The target is the toxin HicA: MDKKEIINKLTNNNKNIKYSYFCNIIESFGFVCKRQRGSHRIYSRIGISELINIQNVNGEVKPYQVKQFLYLVNKYNLEE

The starting binder is a nanobody, numbered sequentially along its chain: EVQLVESGGGLVQPGGSLRLSCAASGRGGNFNAAGWFRQAPGKGRELVASIYWSTPKIYYPDSVEGRFTISRDNAKRMVYLQMNSLRAEDTAVYYCAADVEGPPGKIENYWGQGTQVTVSS

A model of the two together, with the target as the first chain:
């Protein structure tokens, strides 16, 4: 599945997204887990000044975390 | 401030190889990551390789995986990009980038001026 297809799917549905699935997605965009504390992972990506905090909530991520990722995809044109 | 200077670009035939170098200088904090980006005419900058310090994670997009290799020499403050099996579509200006930890929750980005890579018969 290419990056544009992945972004379209997440834009259409940001609910009930599995934690491991979402982490694999953001890593495929070049984000790397900087550290993990409890249920939280802190991600960074070269060229992006913002850090992303992803929380595992009963095996899923919250919709706002998906929105945060999508915001960075748009701001930095990561789907290209 | 960190300053980055790229070298090693040039003209090469399809199937050939080039090695890009990036020298870092100046007063910097702890490096978080370094990487190589490229920009072909009329396109945005594309990440082609990155390497991290605290977790030794390396990333390549599908377009270059298996052909490009990023490496670093911390003692010399150098970052390298070995480019093999070059194709015409690899023609671009290649930029070295580095991230340094800034204020809490922020990463500071530094960029070199770029080096031209041209793959042509």
């Amino acid at each position: 599945m290419d990056k544009k297809e992945i972004i379209n799917k997440l834009t259409n549905n940001n609910k009930n997204i599995k934690y491991s699935y979402f982490c694999n997605i953001i890593e495929s965009f070049g984000f790397v887990c900087k550290r993990q504390r409890g249920s939280h992972r802190i991600y960074s990506r070269i060229g992006i000044s913002e850090l992303i905090n992803i929380q595992n909530v009963n095996g899923e991520v919250k919709p706002y975390q998906v929105k945060q990722f999508l915001y960075l995809v748009n701001k930095y044109n990561l789907e290209e | 401030e960190v300053q980055l200077v790229e070298s090693g670009g040039g003209l090469v035939q399809p199937g050939g190889s080039l090695r890009l170098s990036c020298a870092a200088s100046g007063r910097g904090g702890n490096f978080n990551a370094a990487g190589w980006f490229r920009q072909a005419p009329g396109k945005g900058r594309e990440l082609v390789a990155s390497i991290y310090w605290s977790t030794p994670k390396i990333y390549y997009p599908d377009s270059v995986e298996g052909r490009f290799t990023i490496s670093r020499d911390n003692a010399k403050r150098m970052v390298y990009l070995q480019m093999n099996s070059l194709r015409a579509e690899d023609t671009a200006v290649y930029y070295c980038a580095a991230d340094v930890e800034g204020p809490p929750g922020k990463i500071e980005n530094y960029w070199g001026q770029g080096t031209q890579v041209t793959v042509s018969s």

The site centers on two stretches of the target: a strand carrying Val32 and Lys34, and a loop running from Arg45 to Leu51. All three binder CDRs and part of the framework meet it. Every structure and outcome here is a model's prediction, unverified by measurement.

## Ala33Val

Q: If Ala33Val were made in CDR1, would binding suffer?

A: Yes, it is predicted to suffer. Both side chains rest against target Ile46, but binder Tyr52 loses its hydrogen bond to that residue's backbone, perhaps displaced by the branched valine. The starting design remains the incumbent.

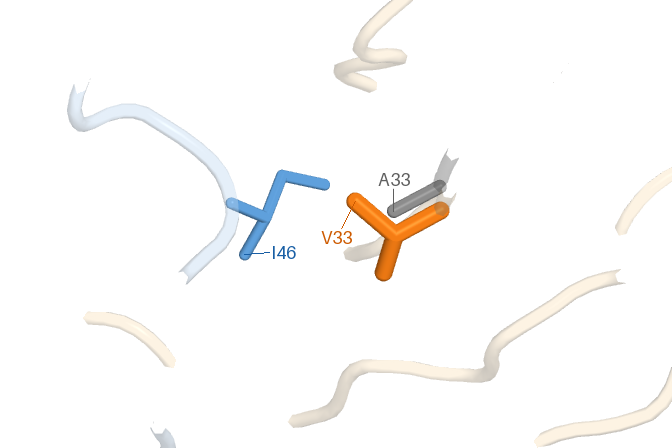
Ala33Val beside target Ile46, with the old side chain gray, the new one orange and target residues blue. Each close-up shows one of several predicted models, with close polar atoms joined by dashes; the text goes by what most predictions agree on, which may be fewer bonds.

## Asn32Trp, Ala33Leu, Lys57Ile, Glu101Tyr

Q: After these four mutations, how well does this binder bind?

A: Probably less well than before, so they are dropped. Binder Trp32 packs against target Lys34 where asparagine made a hydrogen bond, and Tyr101 in CDR3 gives up a salt bridge to it. Stripping that lysine of polar partners may cost more than the added packing repays.

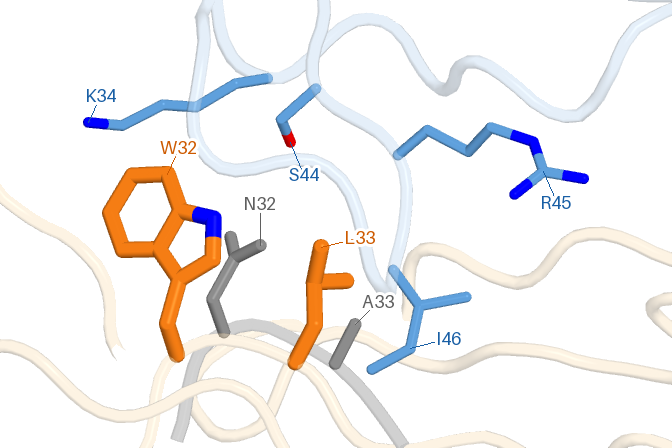
Asn32Trp and Ala33Leu with target Lys34, Ser44, Arg45 and Ile46.

## Tyr52Leu, Asn109Thr

Q: Would Tyr52Leu in CDR2 with Asn109Thr in CDR3 be considered affinity-maturing?

A: Yes, the pair matures predicted affinity and enters the incumbent. Leucine gives up tyrosine's hydrogen bonds to the target backbone but packs against target Val32 and Lys34, while binder Lys57 gains a hydrogen bond to target Cys33's backbone. Threonine keeps the contact with target Gly47. The smaller leucine may fit the strand better, though neither mutation is tested alone.

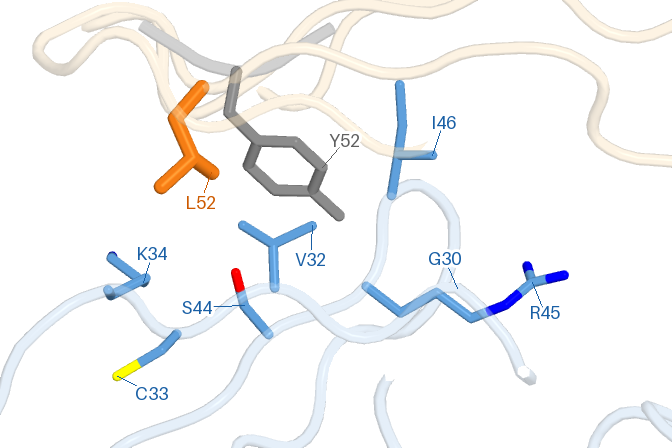
Tyr52Leu with target Val32, Cys33, Lys34, Ser44 and Ile46.

## Ser50Leu, Ala97Met, Ala98Val, Ile107Val

Q: Were the binder to carry these mutations, how would it fare against the incumbent?

A: Likely far worse, and no reliable pose emerges. Binder positions 50, 97 and 98 all lie near target Ile46, so enlarging them together may crowd it. The variant is discarded.

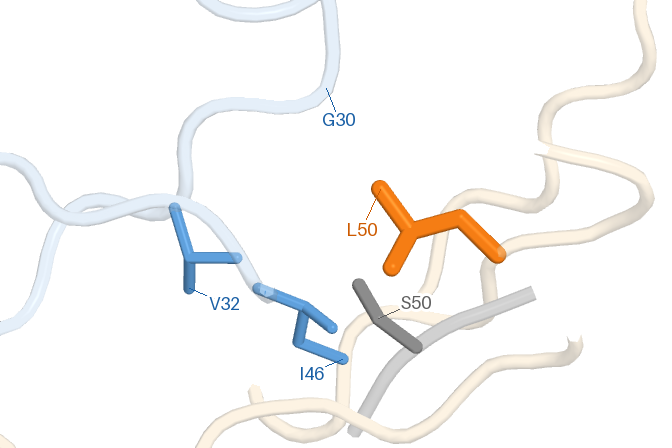
Ser50Leu with target Gly30, Val32 and Ile46.

## Asp99Glu

Q: If Asp99Glu were made in CDR3, would binding suffer?

A: Yes, the model expects it to, so aspartate stays. Glutamate reaches target Lys34 for a salt bridge but drops the hydrogen bond to target Gly47's backbone. Binder Asn32, Ser50 and Thr109 also lose contacts, suggesting that the longer side chain unsettles its surroundings.

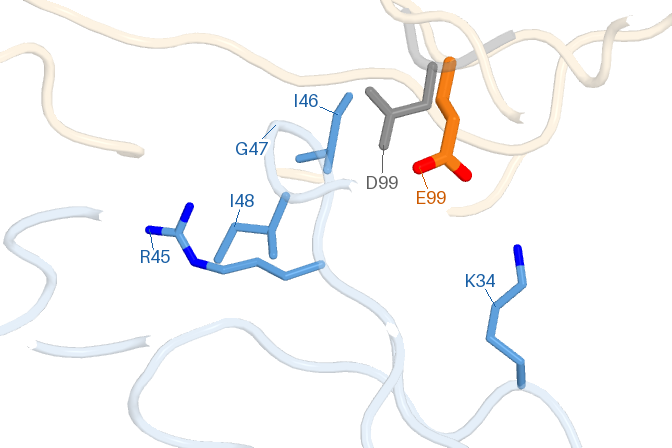
Asp99Glu with target Lys34, Ile46 and Gly47.

## Ala34Trp, Gly35Ile, Asp99Tyr, Thr109Gln

Q: After these mutations, how well does this binder bind?

A: Probably far less well, and the incumbent stands. The model cannot place this variant with confidence. All four substitutions add bulk near target Ile46 and Gly47, where there may be little room.

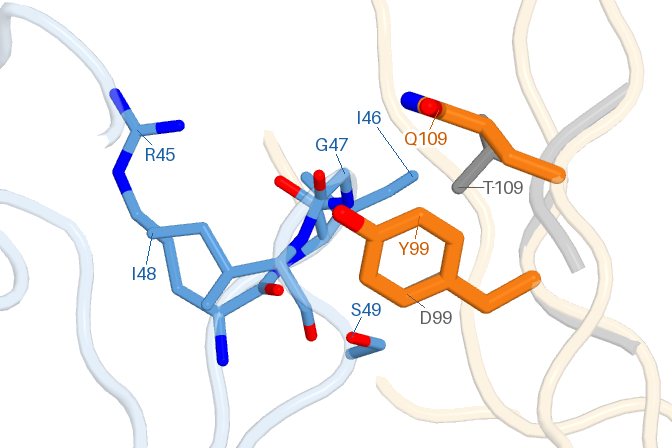
Asp99Tyr and Thr109Gln, overlaid on the earlier pose, with target Ile46 and Gly47.

## Ala33Ser, Gly35Ala

Q: Would these two CDR1 mutations be considered affinity-maturing?

A: No, they sharply erode predicted affinity and are dropped. Both original residues only graze target Ile46, yet the variant has no dependable pose. The contacts do not explain so large an effect.

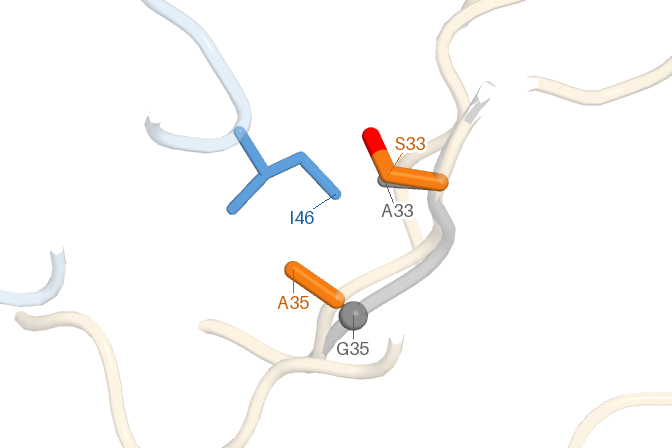
Ala33Ser and Gly35Ala, overlaid on the earlier pose, with target Ile46.

## Asn32Glu

Q: Were the binder to carry Asn32Glu in CDR1, how would it fare against the incumbent?

A: Likely better, and the mutation is kept. A hydrogen bond to target Lys34 becomes a salt bridge. Unlike glutamate at binder position 99, this one pairs with the positive charge without costing other contacts, which plausibly explains the gain.

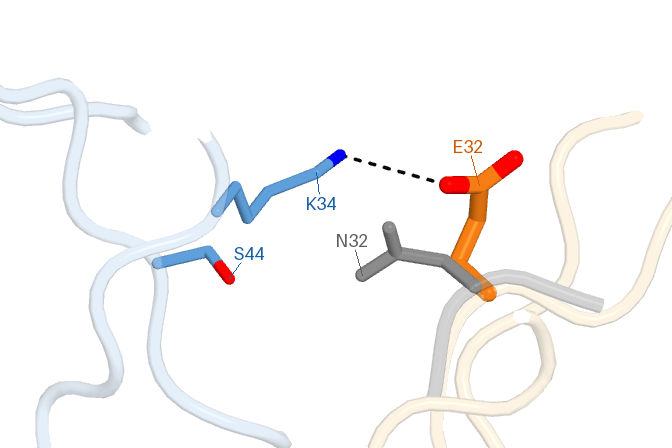
Asn32Glu with target Lys34 and Ser44.

## Ser50Thr, Leu52Arg, Ile107Thr, Thr109Ser

Q: If these mutations were made, would binding suffer?

A: Yes, badly, according to the model, and none is kept. Binder Arg52 and Thr107 add hydrogen bonds, but framework Leu47 leaves target Ile46 and binder Lys57 loses target Cys33. Arginine also brings positive charge beside target Lys34, a possible penalty.

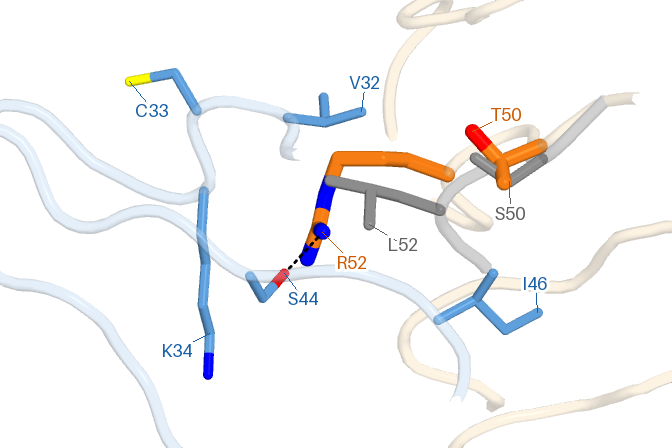
Leu52Arg and Ser50Thr with target Val32, Lys34, Ser44 and Ile46.

## Lys57Trp

Q: After Lys57Trp in CDR2, how well does this binder bind?

A: Probably less well than before, so lysine stays. Tryptophan still packs against target Val32 but loses the hydrogen bond to target Cys33's backbone. A rigid ring may suit this strand less than a flexible, charged chain does.

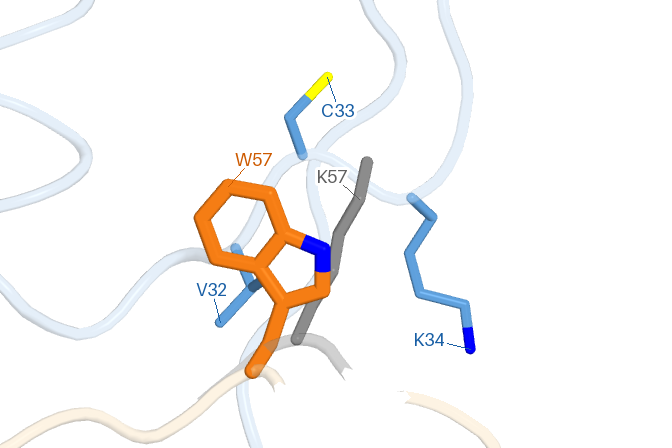
Lys57Trp with target Val32, Cys33 and Lys34.

## Leu52Gln, Gly105Tyr

Q: Would this pair be considered affinity-maturing?

A: No, it erodes predicted affinity, leaving the incumbent unchanged. Glutamine trades packing against target Lys34 for a hydrogen bond, and binder Ser50 loses target Ile46. CDR3 position 105 has no lasting target contact either way, but losing glycine could alter the loop, so the cause is unclear.

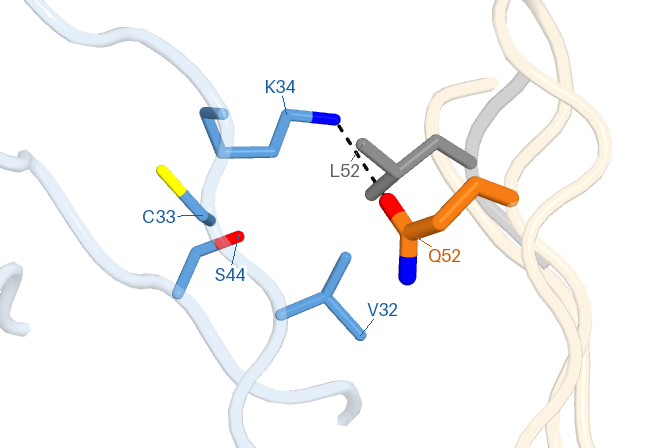
Leu52Gln with target Val32, Cys33, Lys34 and Ser44.

## Ser50Gly

Q: Were the binder to carry Ser50Gly in CDR2, how would it fare?

A: Likely worse than the incumbent, which keeps its serine. Glycine hardly reaches target Ile46, although binder Ala97 regains contact there. Removing the side chain may leave a gap or loosen the binder's strand.

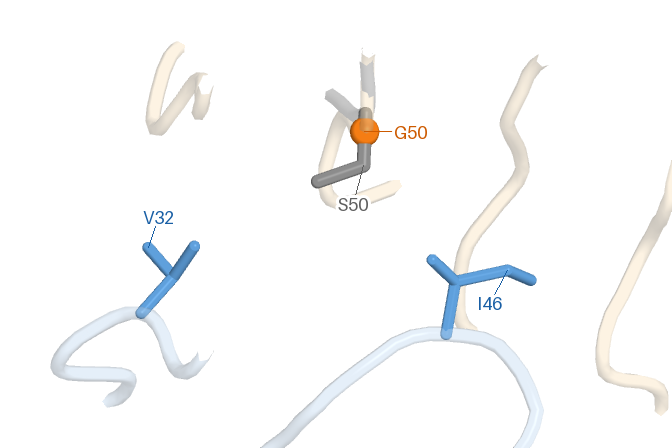
Ser50Gly with target Val32 and Ile46.

## Ala33Leu, Leu52Gln

Q: If these two mutations were made, would binding suffer?

A: Yes, it is expected to, and both are dropped. Binder Leu33 spreads across target Val32, Arg45 and Ile46, while Gln52 only brushes the target strand and makes no bond to its Lys34. The leucine may push glutamine aside; added contacts need not mean a better fit.

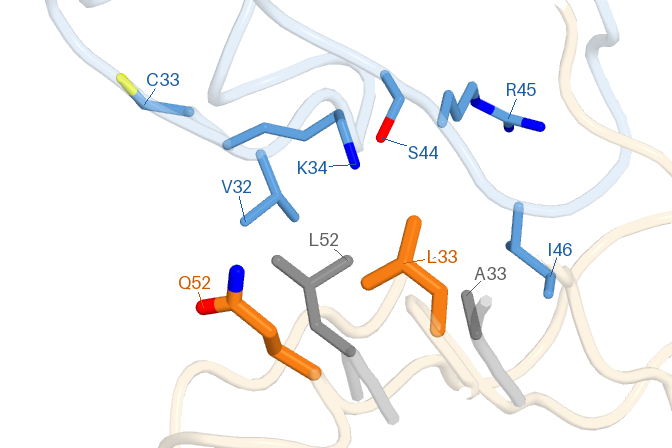
Leu52Gln and Ala33Leu with target Val32, Lys34, Arg45 and Ile46.

## Tyr59Asn, Asp99Trp

Q: After these mutations, how well does this binder bind?

A: Probably far less well, with no trustworthy pose, so the incumbent holds. CDR2 loses the tyrosine that hydrogen-bonds to target Ser28's backbone and packs against target Gly30, while CDR3 puts a large ring beside target Ile46. Either could be responsible.

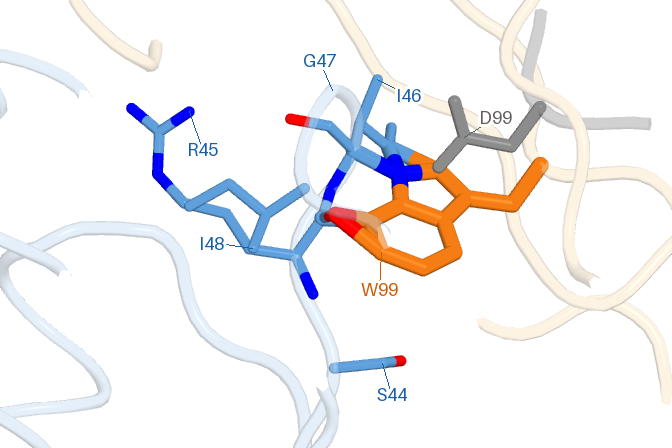
Asp99Trp with target Arg45, Ile46 and Gly47.

## Leu52Gln, Lys57Arg, Asp99Ser, Ile107Leu

Q: Would this combination be considered affinity-maturing?

A: Yes, it matures predicted affinity and becomes the incumbent. The pose shifts: binder Gln52 hydrogen-bonds to target Lys34, and Leu107 packs against target Ser49 and pairs with its backbone. Binder Arg57 and Ser99 keep their packing on target Val32 and Ile46, respectively, but give up hydrogen bonds to the target backbone. Gln52 also appears in two poorer variants, so its value may depend on its neighbors, and no single mutation can take the credit.

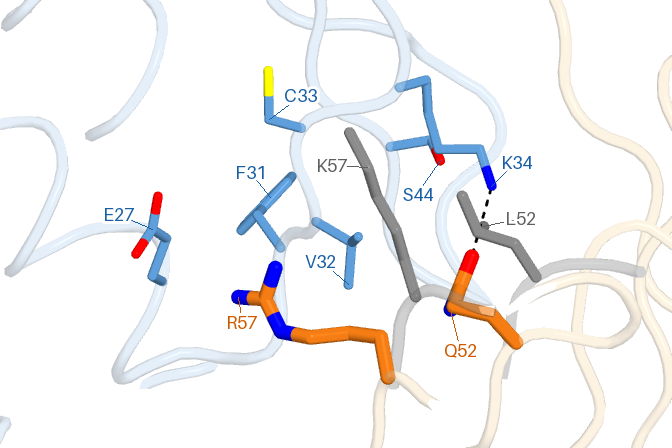
Leu52Gln and Lys57Arg with target Val32, Cys33 and Lys34.

## Leu107Gln

Q: Were the binder to carry Leu107Gln in CDR3, how would it fare?

A: Likely on par with the incumbent, which is retained. Glutamine keeps the backbone pairing with target Ser49 and adds hydrogen bonds to the backbones of target Arg45 and Ile48, while binder Glu32 loses packing against target Lys34. The new bonds may merely replace those glutamine would make with water.

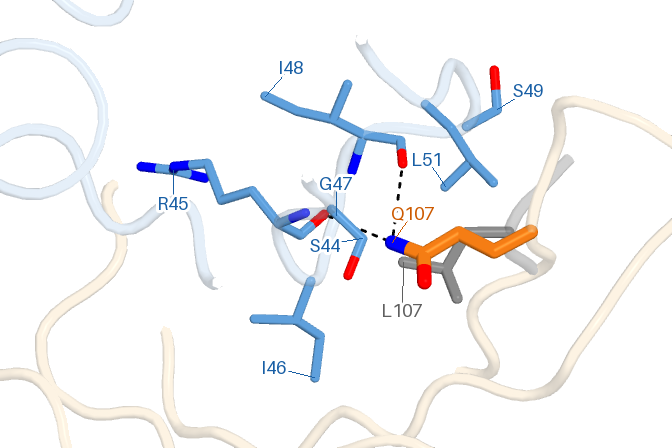
Leu107Gln with target Arg45, Ile48, Ser49 and Leu51.

## What this target wants

The best design carries Asn32Glu, Tyr52Gln, Lys57Arg, Asp99Ser, Ile107Leu and Asn109Thr, and is predicted to bind far better than the start: EVQLVESGGGLVQPGGSLRLSCAASGRGGNFEAAGWFRQAPGKGRELVASIQWSTPRIYYPDSVEGRFTISRDNAKRMVYLQMNSLRAEDTAVYYCAASVEGPPGKLETYWGQGTQVTVSS

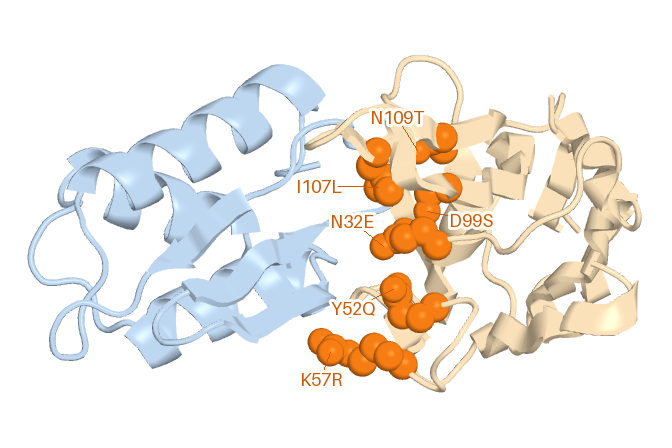
The whole final complex, with the target pale blue, the binder pale orange and side chains that differ from the start as orange spheres.

The predictions favor surrounding target Ile46 with the hydrophobic framework residues Phe37 and Leu47, together with small side chains at binder positions 97 and 99. Nearby, they favor leaving binder Ala33, Gly35 and Ser50 alone.

At target Lys34, they favor an acid at binder position 32, the only single mutation predicted to help, and a neutral, medium-sized residue at 52. A long, basic side chain at binder position 57 covers target Val32, while binder Tyr59 lies against target Ser28 to Gly30. Along the target loop, binder Thr109 meets Gly47, and position 107 pairs with Ser49 through its backbone, accepting leucine or glutamine.

The predictions disfavor added bulk around target Ile46, tryptophan at binder position 57, and new salt bridges or hydrogen bonds that come at the expense of the surrounding fit.